Designing a minibinder against a bacterial MmcQ/YjbR family protein

The chemical problem at this site is to cover a greasy patch of strands and loops while satisfying the polar groups around it. The target, a putative bacterial DNA-binding protein, presents aliphatic and aromatic side chains alongside arginines, histidines and exposed backbone. Every structure and binding verdict here comes from computation, with no experiment behind it.

Target sequence: MDGPEIQAAAMATARELPDVAHEFPFGPEHDVFKVVGRVFLMATEATGEPIITLKCDPDDSHELRRELPSITPGYHVNKKHWISVAAGPGLTPDLVHELVVDSYLLVVEGLARARRPVLPDHLRRLT

Starting binder, 65 residues: SPKELYKMKDYAEEKVKQFYKEGKITKEQAGEFIDSILVYAAIGSKEGIKEFLKKVEQMVKENSQ

Folding the sequences together gives this model.
């Protein structure tokens, strides 16, 4: 996948998730996705190429970054809990979909229970 | 400069955490403010972080009256 394809796949997944807000704080090339006011996905070009940045479990991040050279610690953000994904070998639409869903669920898990969106069954299985 | 951006991000995050510890903002506000700083950092906007922090500081001052 190239950078624009990664961004398009990630944003397509994000638009299907419950209670997602899509924002453009700095114009059309800086897409921010939030759930209940909290960020789970950004699509940017701040590195000079199209990337996505999303929340990731630290152990999963460590394994992903060992296996996939274009997955790096989050660009300019908390490197422990965020990853950035650029074009590179081993990136597939299914992996991008999984990474976006996992980021969303991590952020939802951090919300107070009363604020959490109602999740369809296939997302609830991952609680 | 990436180094200056990272320093500004860290400074702004610490100020927000301090406001929370002092009881000047709620936990929910602190989380949303940290996320706003994260967005500005991810797009490389040091000036966006500075302007956002000024807005937070002004809101805190007005709420103390």
């Amino acid at each position: 996948m190239d950078g624009p394809e990664i961004q398009a796949a990630a944003m397509a997944t994000a638009r299907e998730l419950p209670d997602v807000a899509h924002e453009f704080p700095f114009g059309p090339e800086h897409d921010v996705f939030k759930v209940v006011g909290r960020v789970f996905l950004m699509a940017t070009e701040a590195t000079g190429e199209p990337i996505i940045t999303l929340k990731c479990d630290p152990d999963d991040s460590h394994e992903l970054r060992r296996e996939l050279p274009s997955i790096t610690p989050g660009y300019h953000v908390n490197k422990k809990h965020w990853i950035s994904v650029a074009a590179g070998p081993g990136l597939t639409p299914d992996l991008v979909h999984e990474l976006v869903v996992d980021s969303y669920l991590l952020v939802v898990e951090g919300l107070a229970r009363a604020r959490r969106p109602v999740l369809p069954d296939h997302l609830r299985r991952l609680t | 400069s990436p180094k200056e951006l990272y320093k500004m991000k860290d400074y702004a995050e610490e100020k927000v955490k301090q406001f929370y510890k002092e009881g000047k903002i709620t936990k929910e506000q602190a989380g949303e403010f940290i996320d706003s700083i994260l967005v500005y950092a991810a797009i490389g906007s040091k000036e966006g972080i500075k302007e956002f922090l000024k807005k937070v500081e002004q809101m805190v001052k007005e709420n103390s009256q």

The binder docks mainly through its second helix. Its Leu38, Val39 and Ala42 meet target Met42, its Tyr40 and Ile43 lie against target Phe26, and its Asp35 pairs with target Arg38. Binder Leu5, Lys9 and Ala41 gather around target His76. Each round makes substitutions in the incumbent, the best design so far, and is judged against it.

Round 1 tests L38R and I43T, and predicted affinity is sharply down. In the incumbent, Leu38 rests on target Met42, Val77 and Trp82, and Ile43 on target Phe26 and His30. The variant has no reliable docked pose. A charge in the first hydrophobic patch and a smaller, polar side chain in the second could each be costly.

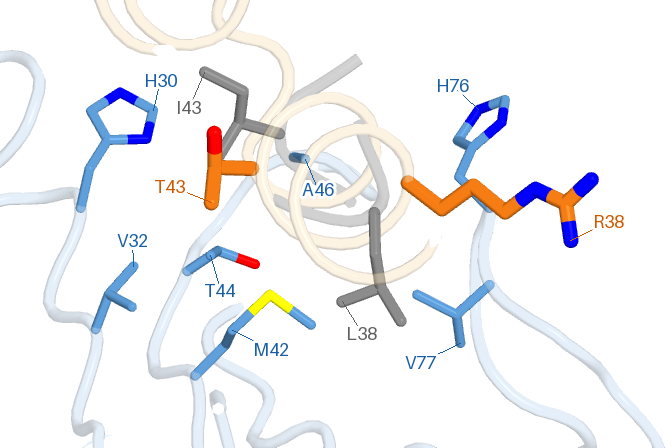
L38R and I43T near target His30, Met42 and Val77, with old side chains gray, new ones orange and target residues blue. Each close-up shows one of several predicted models, with close polar atoms joined by dashes; the text goes by what most predictions agree on, which may be fewer bonds.

As a result of L5A and E28D in round 2, predicted affinity decreases. Binder Asp28 stays against target Arg115 and adds a salt bridge, but Ala5 loses the hold that leucine had on target His76. Binder Pro2 now meets His76 and binder Val39 reaches target Phe26, yet these gains apparently fail to compensate.

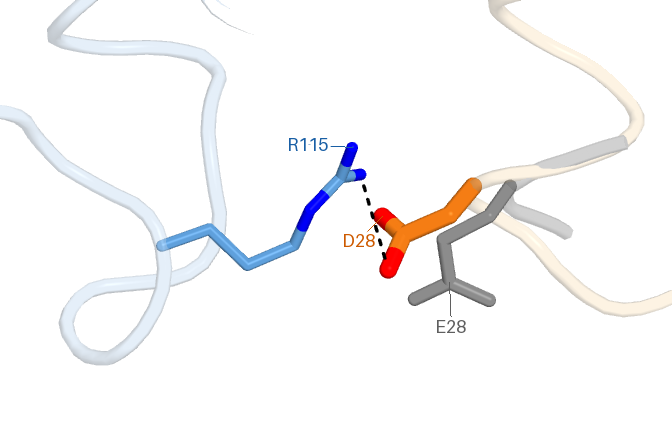
E28D beside target Arg115.

In round 3, D35E and L38I render the binder far less potent in the model, with no convincing pose. Binder Asp35 had both a salt bridge to target Arg38 and a hydrogen bond to the backbone of target Val39. Glutamate keeps the charge but lengthens the reach, while isoleucine moves the branch at position 38 toward the backbone. Either could spoil a close fit.

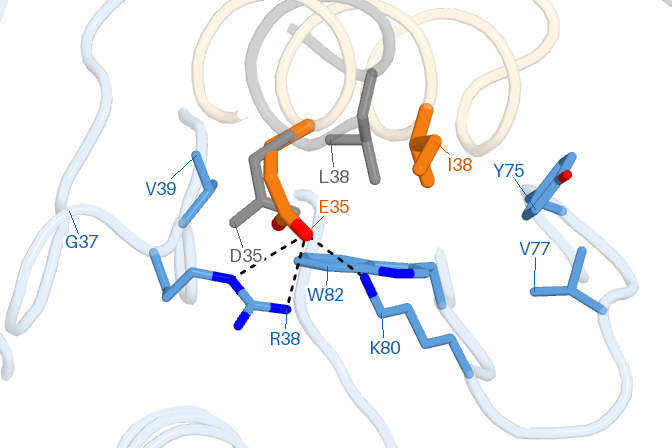
D35E and L38I among target Arg38, Val39, Val77 and Trp82.

Round 4 brings E28L and D35N, and the complex is predicted to hold less tightly than the incumbent's. Both remove negative charges that faced target arginines, Arg115 and Arg38 respectively. Lost electrostatic attraction is a plausible cause, though the docking is too uncertain to show new contacts.

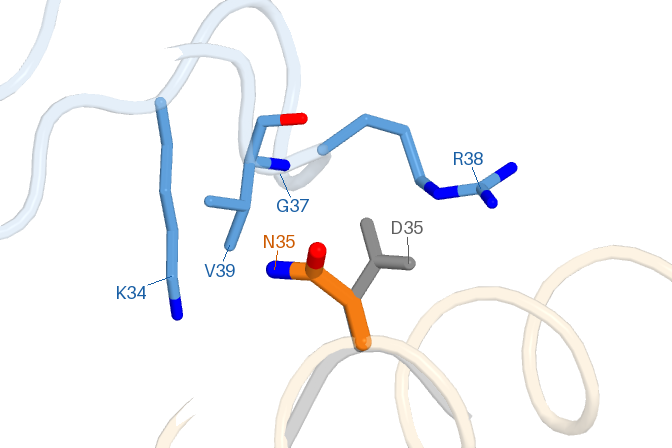
D35N, overlaid on the earlier design's pose, near target Arg38 and Val39.

For the D35E and I43K variant of round 5, computed affinity declines steeply, and no dependable pose emerges. The longer acid returns, this time with a lysine where isoleucine covered target Phe26 and His30. Their separate costs cannot be told apart.

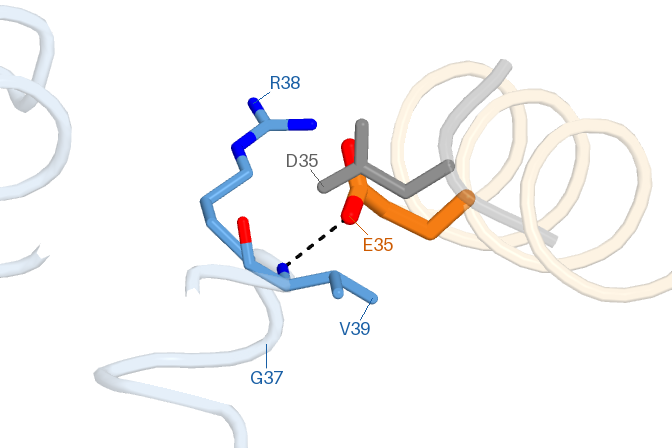
D35E beside target Gly37, Arg38 and Val39.

Round 6 pairs G31W with A41L, and predicted binding moves downward. Binder Trp31 lies against target Arg38, which glycine only grazed. Leu41 touches target His76 and Val77 but gives up the hydrogen bond from its backbone to His76. Binder Tyr6 gains a bond to His76 and Ile43 reaches target Thr44, so the added bulk may shift the binder into a broader but poorer fit.

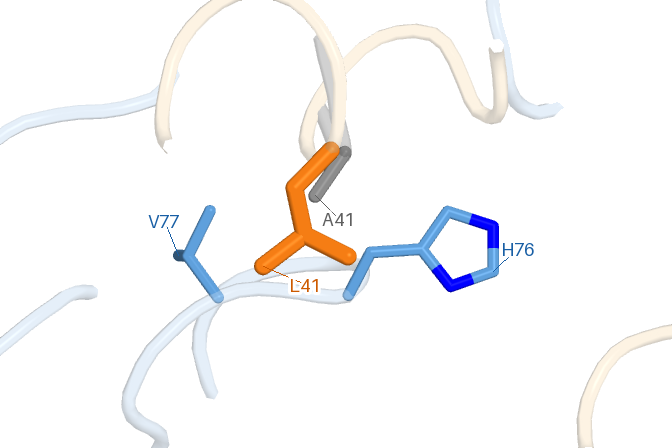
A41L beside target His76 and Val77.

Round 7 tests E32D and G44Y, and predicted affinity falls a long way. Binder Glu32 only brushed target Gly37 and Arg38, as Gly44 did target Ala46 and His76. The variant cannot be placed with confidence, and such light contacts explain little. Perhaps tyrosine is too large for the loop after the second helix.

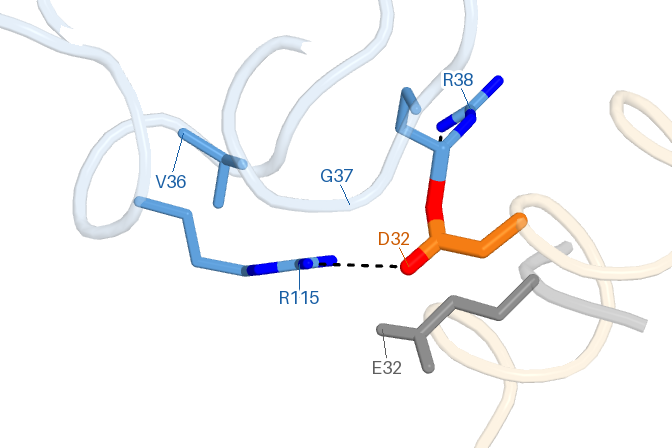
E32D near target Gly37, Arg38 and Arg115.

With P2S and A42L in round 8, predicted affinity holds about level, and the incumbent stays. Binder Ser2 skims target His76 as proline did. Leu42 keeps target Met42 and extends to Thr44, Thr53 and Tyr75. There seems to be room here, though filling it brings no evident gain in this pair.

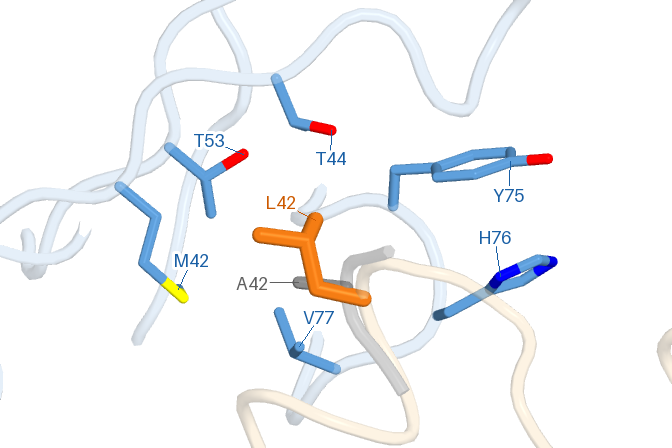
A42L among target Met42, Thr44, Thr53 and Tyr75.

In round 9, I43S and G44A leave the binder less potent by prediction. Ser43 retains target Phe26 but loses His30, while Ala44 only skims target Ala46. Binder Ser45 also meets Phe26, but small polar side chains probably cover that ring less well than isoleucine.

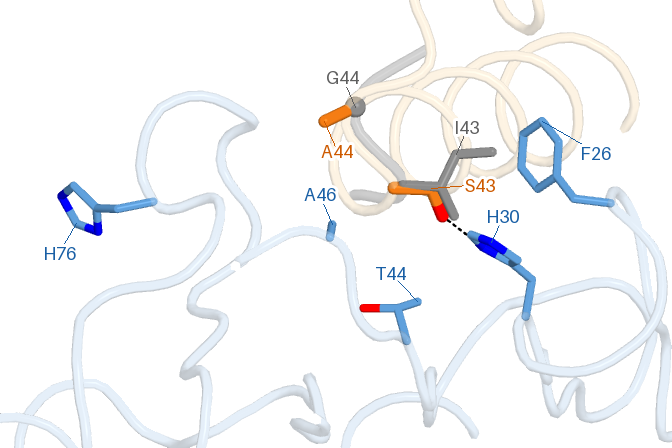
I43S and G44A near target Phe26, His30 and Ala46.

Round 10 introduces V39I and A41S, and the modelled complex binds more tightly than the incumbent's. Binder Ile39 keeps target Val32 and trades Met42 for Pro25, Phe26 and Val39. Ser41 preserves its backbone hydrogen bond to target His76 and adds one to that residue's backbone, a job suited to a small hydroxyl side chain. Both substitutions carry forward.

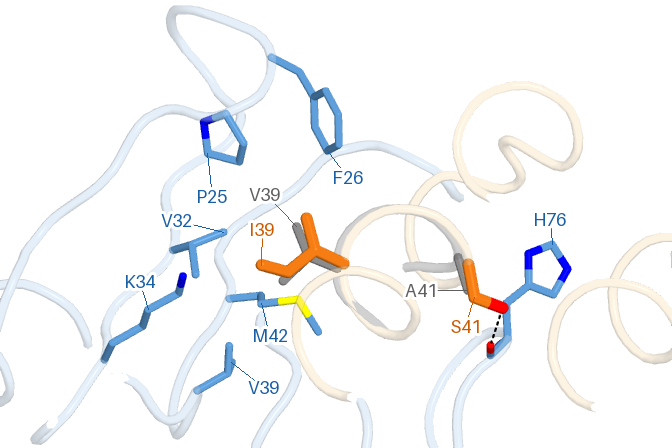
V39I and A41S with target Pro25, Phe26, Val32 and His76.

For L38M with I39V in round 11, predicted affinity improves. Binder Met38 keeps target Met42, Val77 and Trp82 and also reaches target Val39, plausibly because an unbranched, flexible chain follows the surface well. The restored valine holds target Phe26 and Val32 but releases Pro25 and Val39, and binder Gly31 loses a backbone hydrogen bond to target Arg38. The new incumbent is the starting design plus L38M and A41S, so Ile39 is dispensable here.

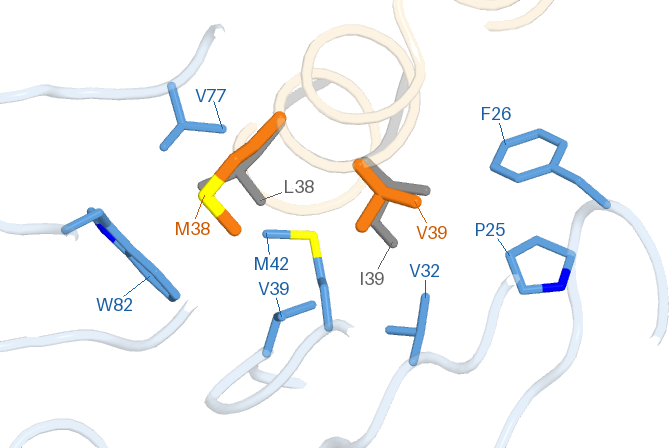
L38M and I39V among target Phe26, Val32, Val39, Met42 and Trp82.

Round 12 combines D35E and I43W, and predicted binding heads steeply downward. Glu35 keeps the salt bridge and backbone bond but no longer nestles against target Val39, while Trp43 still covers target Phe26 and His30. Binder Val39 gains target Pro25, but Glu28 and Glu32 lose target Arg115. The larger side chains may be displacing the helix.

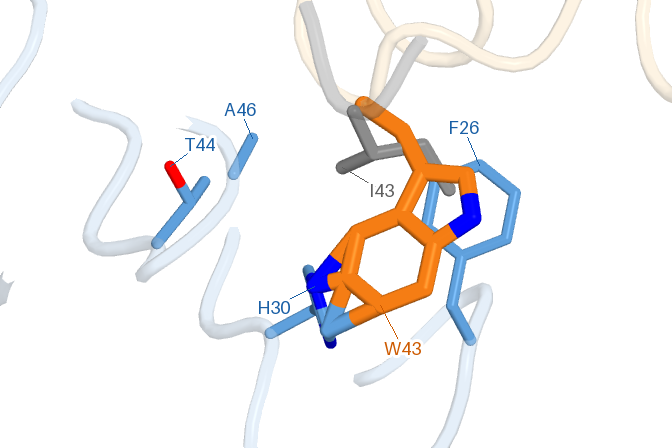
I43W beside target Phe26 and His30.

Round 13 tests E28N and M38I, and predicted affinity is far lower. Binder Asn28 hydrogen-bonds to target Arg115 but offers no charge, and Gly31 regains its bond to target Arg38. Ile38 keeps target Val77 and Trp82 while losing Val39 and Met42. Together with round 3, this suggests that branching near the backbone fits poorly here.

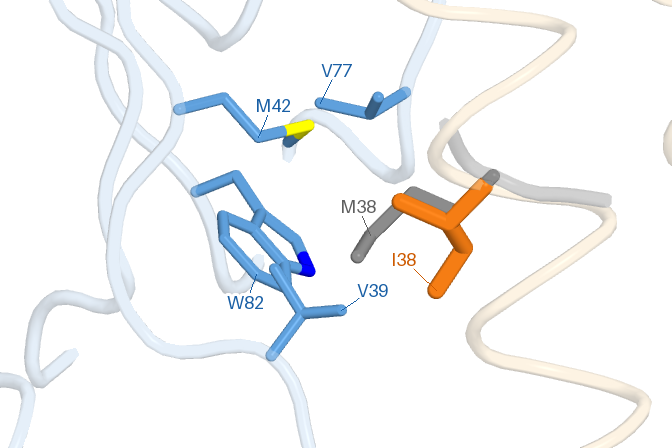
M38I among target Val39, Met42, Val77 and Trp82.

Following V39Q and S41G in round 14, computed affinity decreases greatly. Binder Gln39 keeps target Phe26 and Val32 and adds Val39, but places a polar amide among hydrophobic groups. Gly41 bonds to target His76 through its own backbone only, forfeiting serine's extra bond and packing. Glycine may also loosen the helix.

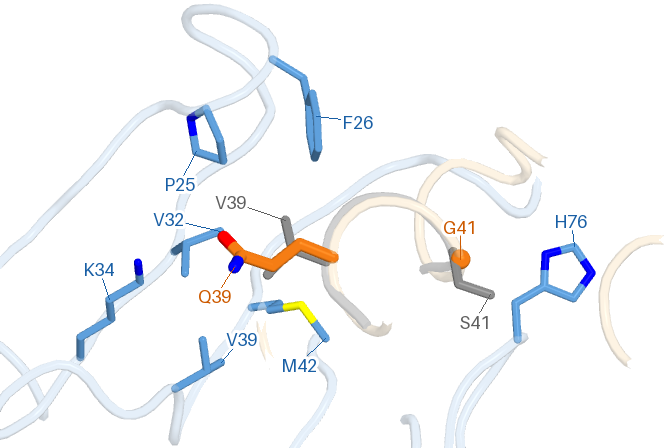
V39Q and S41G with target Phe26, Val32, Val39 and His76.

In round 15, G31Y and S41Y make the binder much less potent in the model. Tyr31 leans on target Arg38, and Tyr41 stays on target His76 but lacks serine's bond to its backbone. Binder Tyr40 and Ser45 gain target Pro25 and Phe26, respectively, while Leu5 leaves His76 and Met38 leaves target Met42. As in round 6, bulk at these positions seems to disturb the seating.

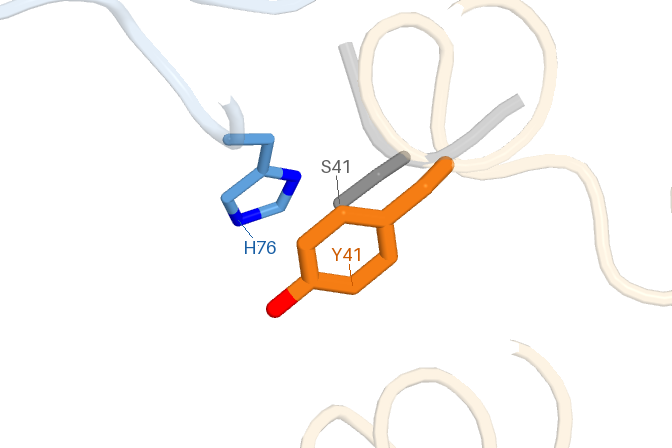
S41Y beside target His76.

With L5P and D35K in round 16, the complex is predicted to be far weaker than the incumbent's, and no trustworthy pose remains. Proline can disrupt the first helix where leucine met target His76, and lysine puts a positive charge opposite target Arg38.

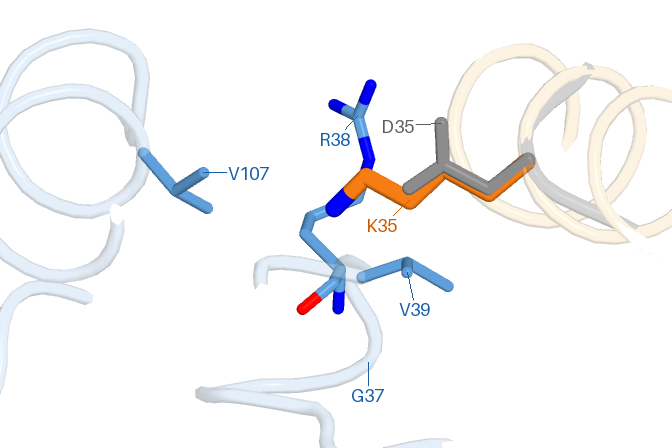
D35K, overlaid on the earlier design's pose, near target Arg38 and Val39.

For the P2D and I34L variant of round 17, predicted affinity improves. Binder Asp2 hydrogen-bonds to target His76, where proline had no lasting contact. Neither side chain at position 34 steadily touches the target. The new bond is the visible explanation, though Leu34 could help within the fold. Both substitutions enter the incumbent.

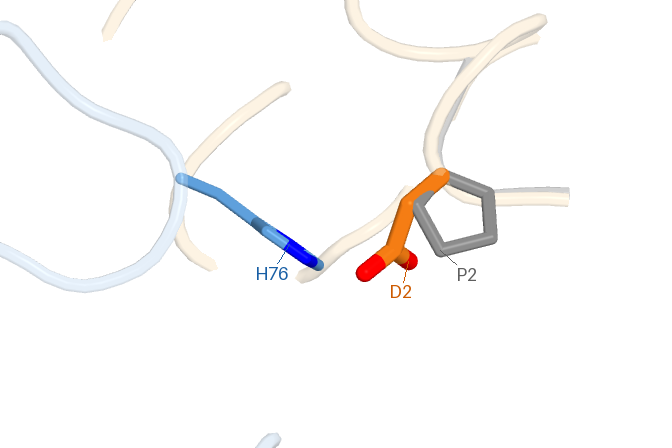
P2D beside target His76.

Round 18 pairs I43V with S64A, and predicted binding moves in neither direction to speak of. Val43 keeps target Phe26 but loses His30, and position 64 stays off the interface. Binder Tyr6 gains a bond to the backbone of target His76, while binder Val39 leaves target Met42. A smaller hydrophobe seems tolerable at 43, and the incumbent stays.

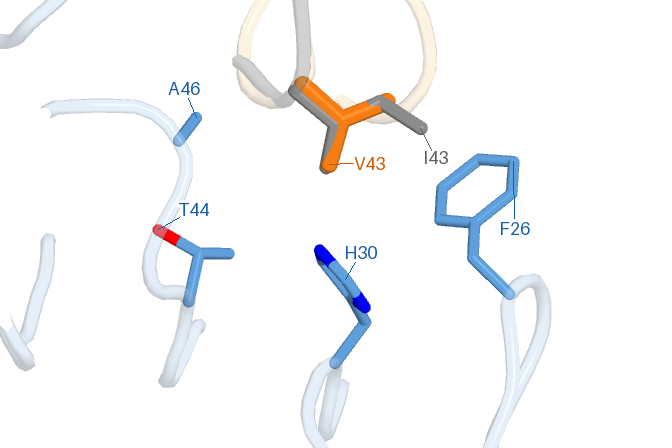
I43V near target Phe26 and His30.

Round 19 tests E28I and D35Q, and predicted affinity is heavily down. Binder Ile28 loses target Arg115. Gln35 keeps the bond to the backbone of target Val39 but cannot form a salt bridge with Arg38. Binder Tyr6 again bonds to the backbone of target His76, and Met38 loses target Met42. As in round 4, removing both acids looks costly.

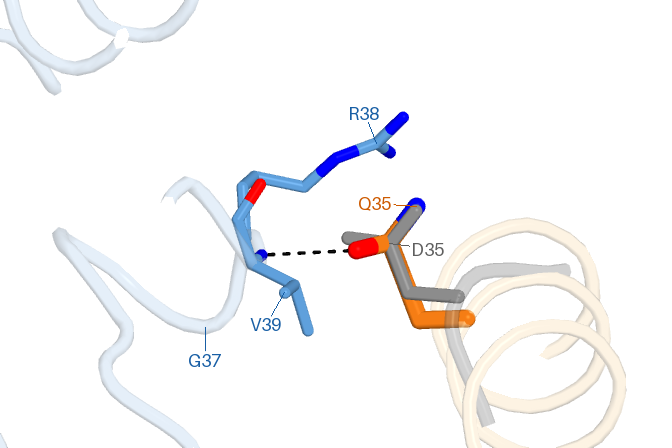
D35Q beside target Gly37, Arg38 and Val39.

The best design overall comes from round 17 and carries P2D, I34L, L38M and A41S. Its interface is confidently modelled, and its predicted binding is far better than the starting design's.

Final sequence: SDKELYKMKDYAEEKVKQFYKEGKITKEQAGEFLDSIMVYSAIGSKEGIKEFLKKVEQMVKENSQ

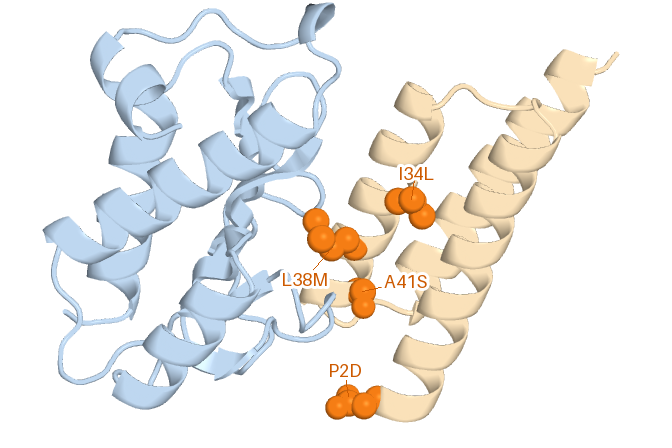
The whole final complex, with the target pale blue, the binder pale orange and side chains that differ from the start as orange spheres.

The predictions favor a hydrophobic center on the binder's second helix. Position 38 suits methionine, or leucine, against target Met42, Val77 and Trp82. Position 39 suits valine or isoleucine against target Phe26 and Val32, while Tyr40 and an isoleucine or valine at 43 also cover Phe26. Position 42 accepts alanine or leucine over target Met42.

Around that center, they favor aspartate at binder position 35 for target Arg38 and the backbone of target Val39, and glutamate at 28 beside target Arg115. Target His76 is best served by binder Ser41, Asp2 and Leu5. Because substitutions came in pairs, these preferences are inferences. The changes to avoid on this evidence are replacing Asp35, even with glutamate, putting isoleucine or a charge at 38, placing polar residues at 39 or 43, and adding bulk at 31, 41, 43 or 44.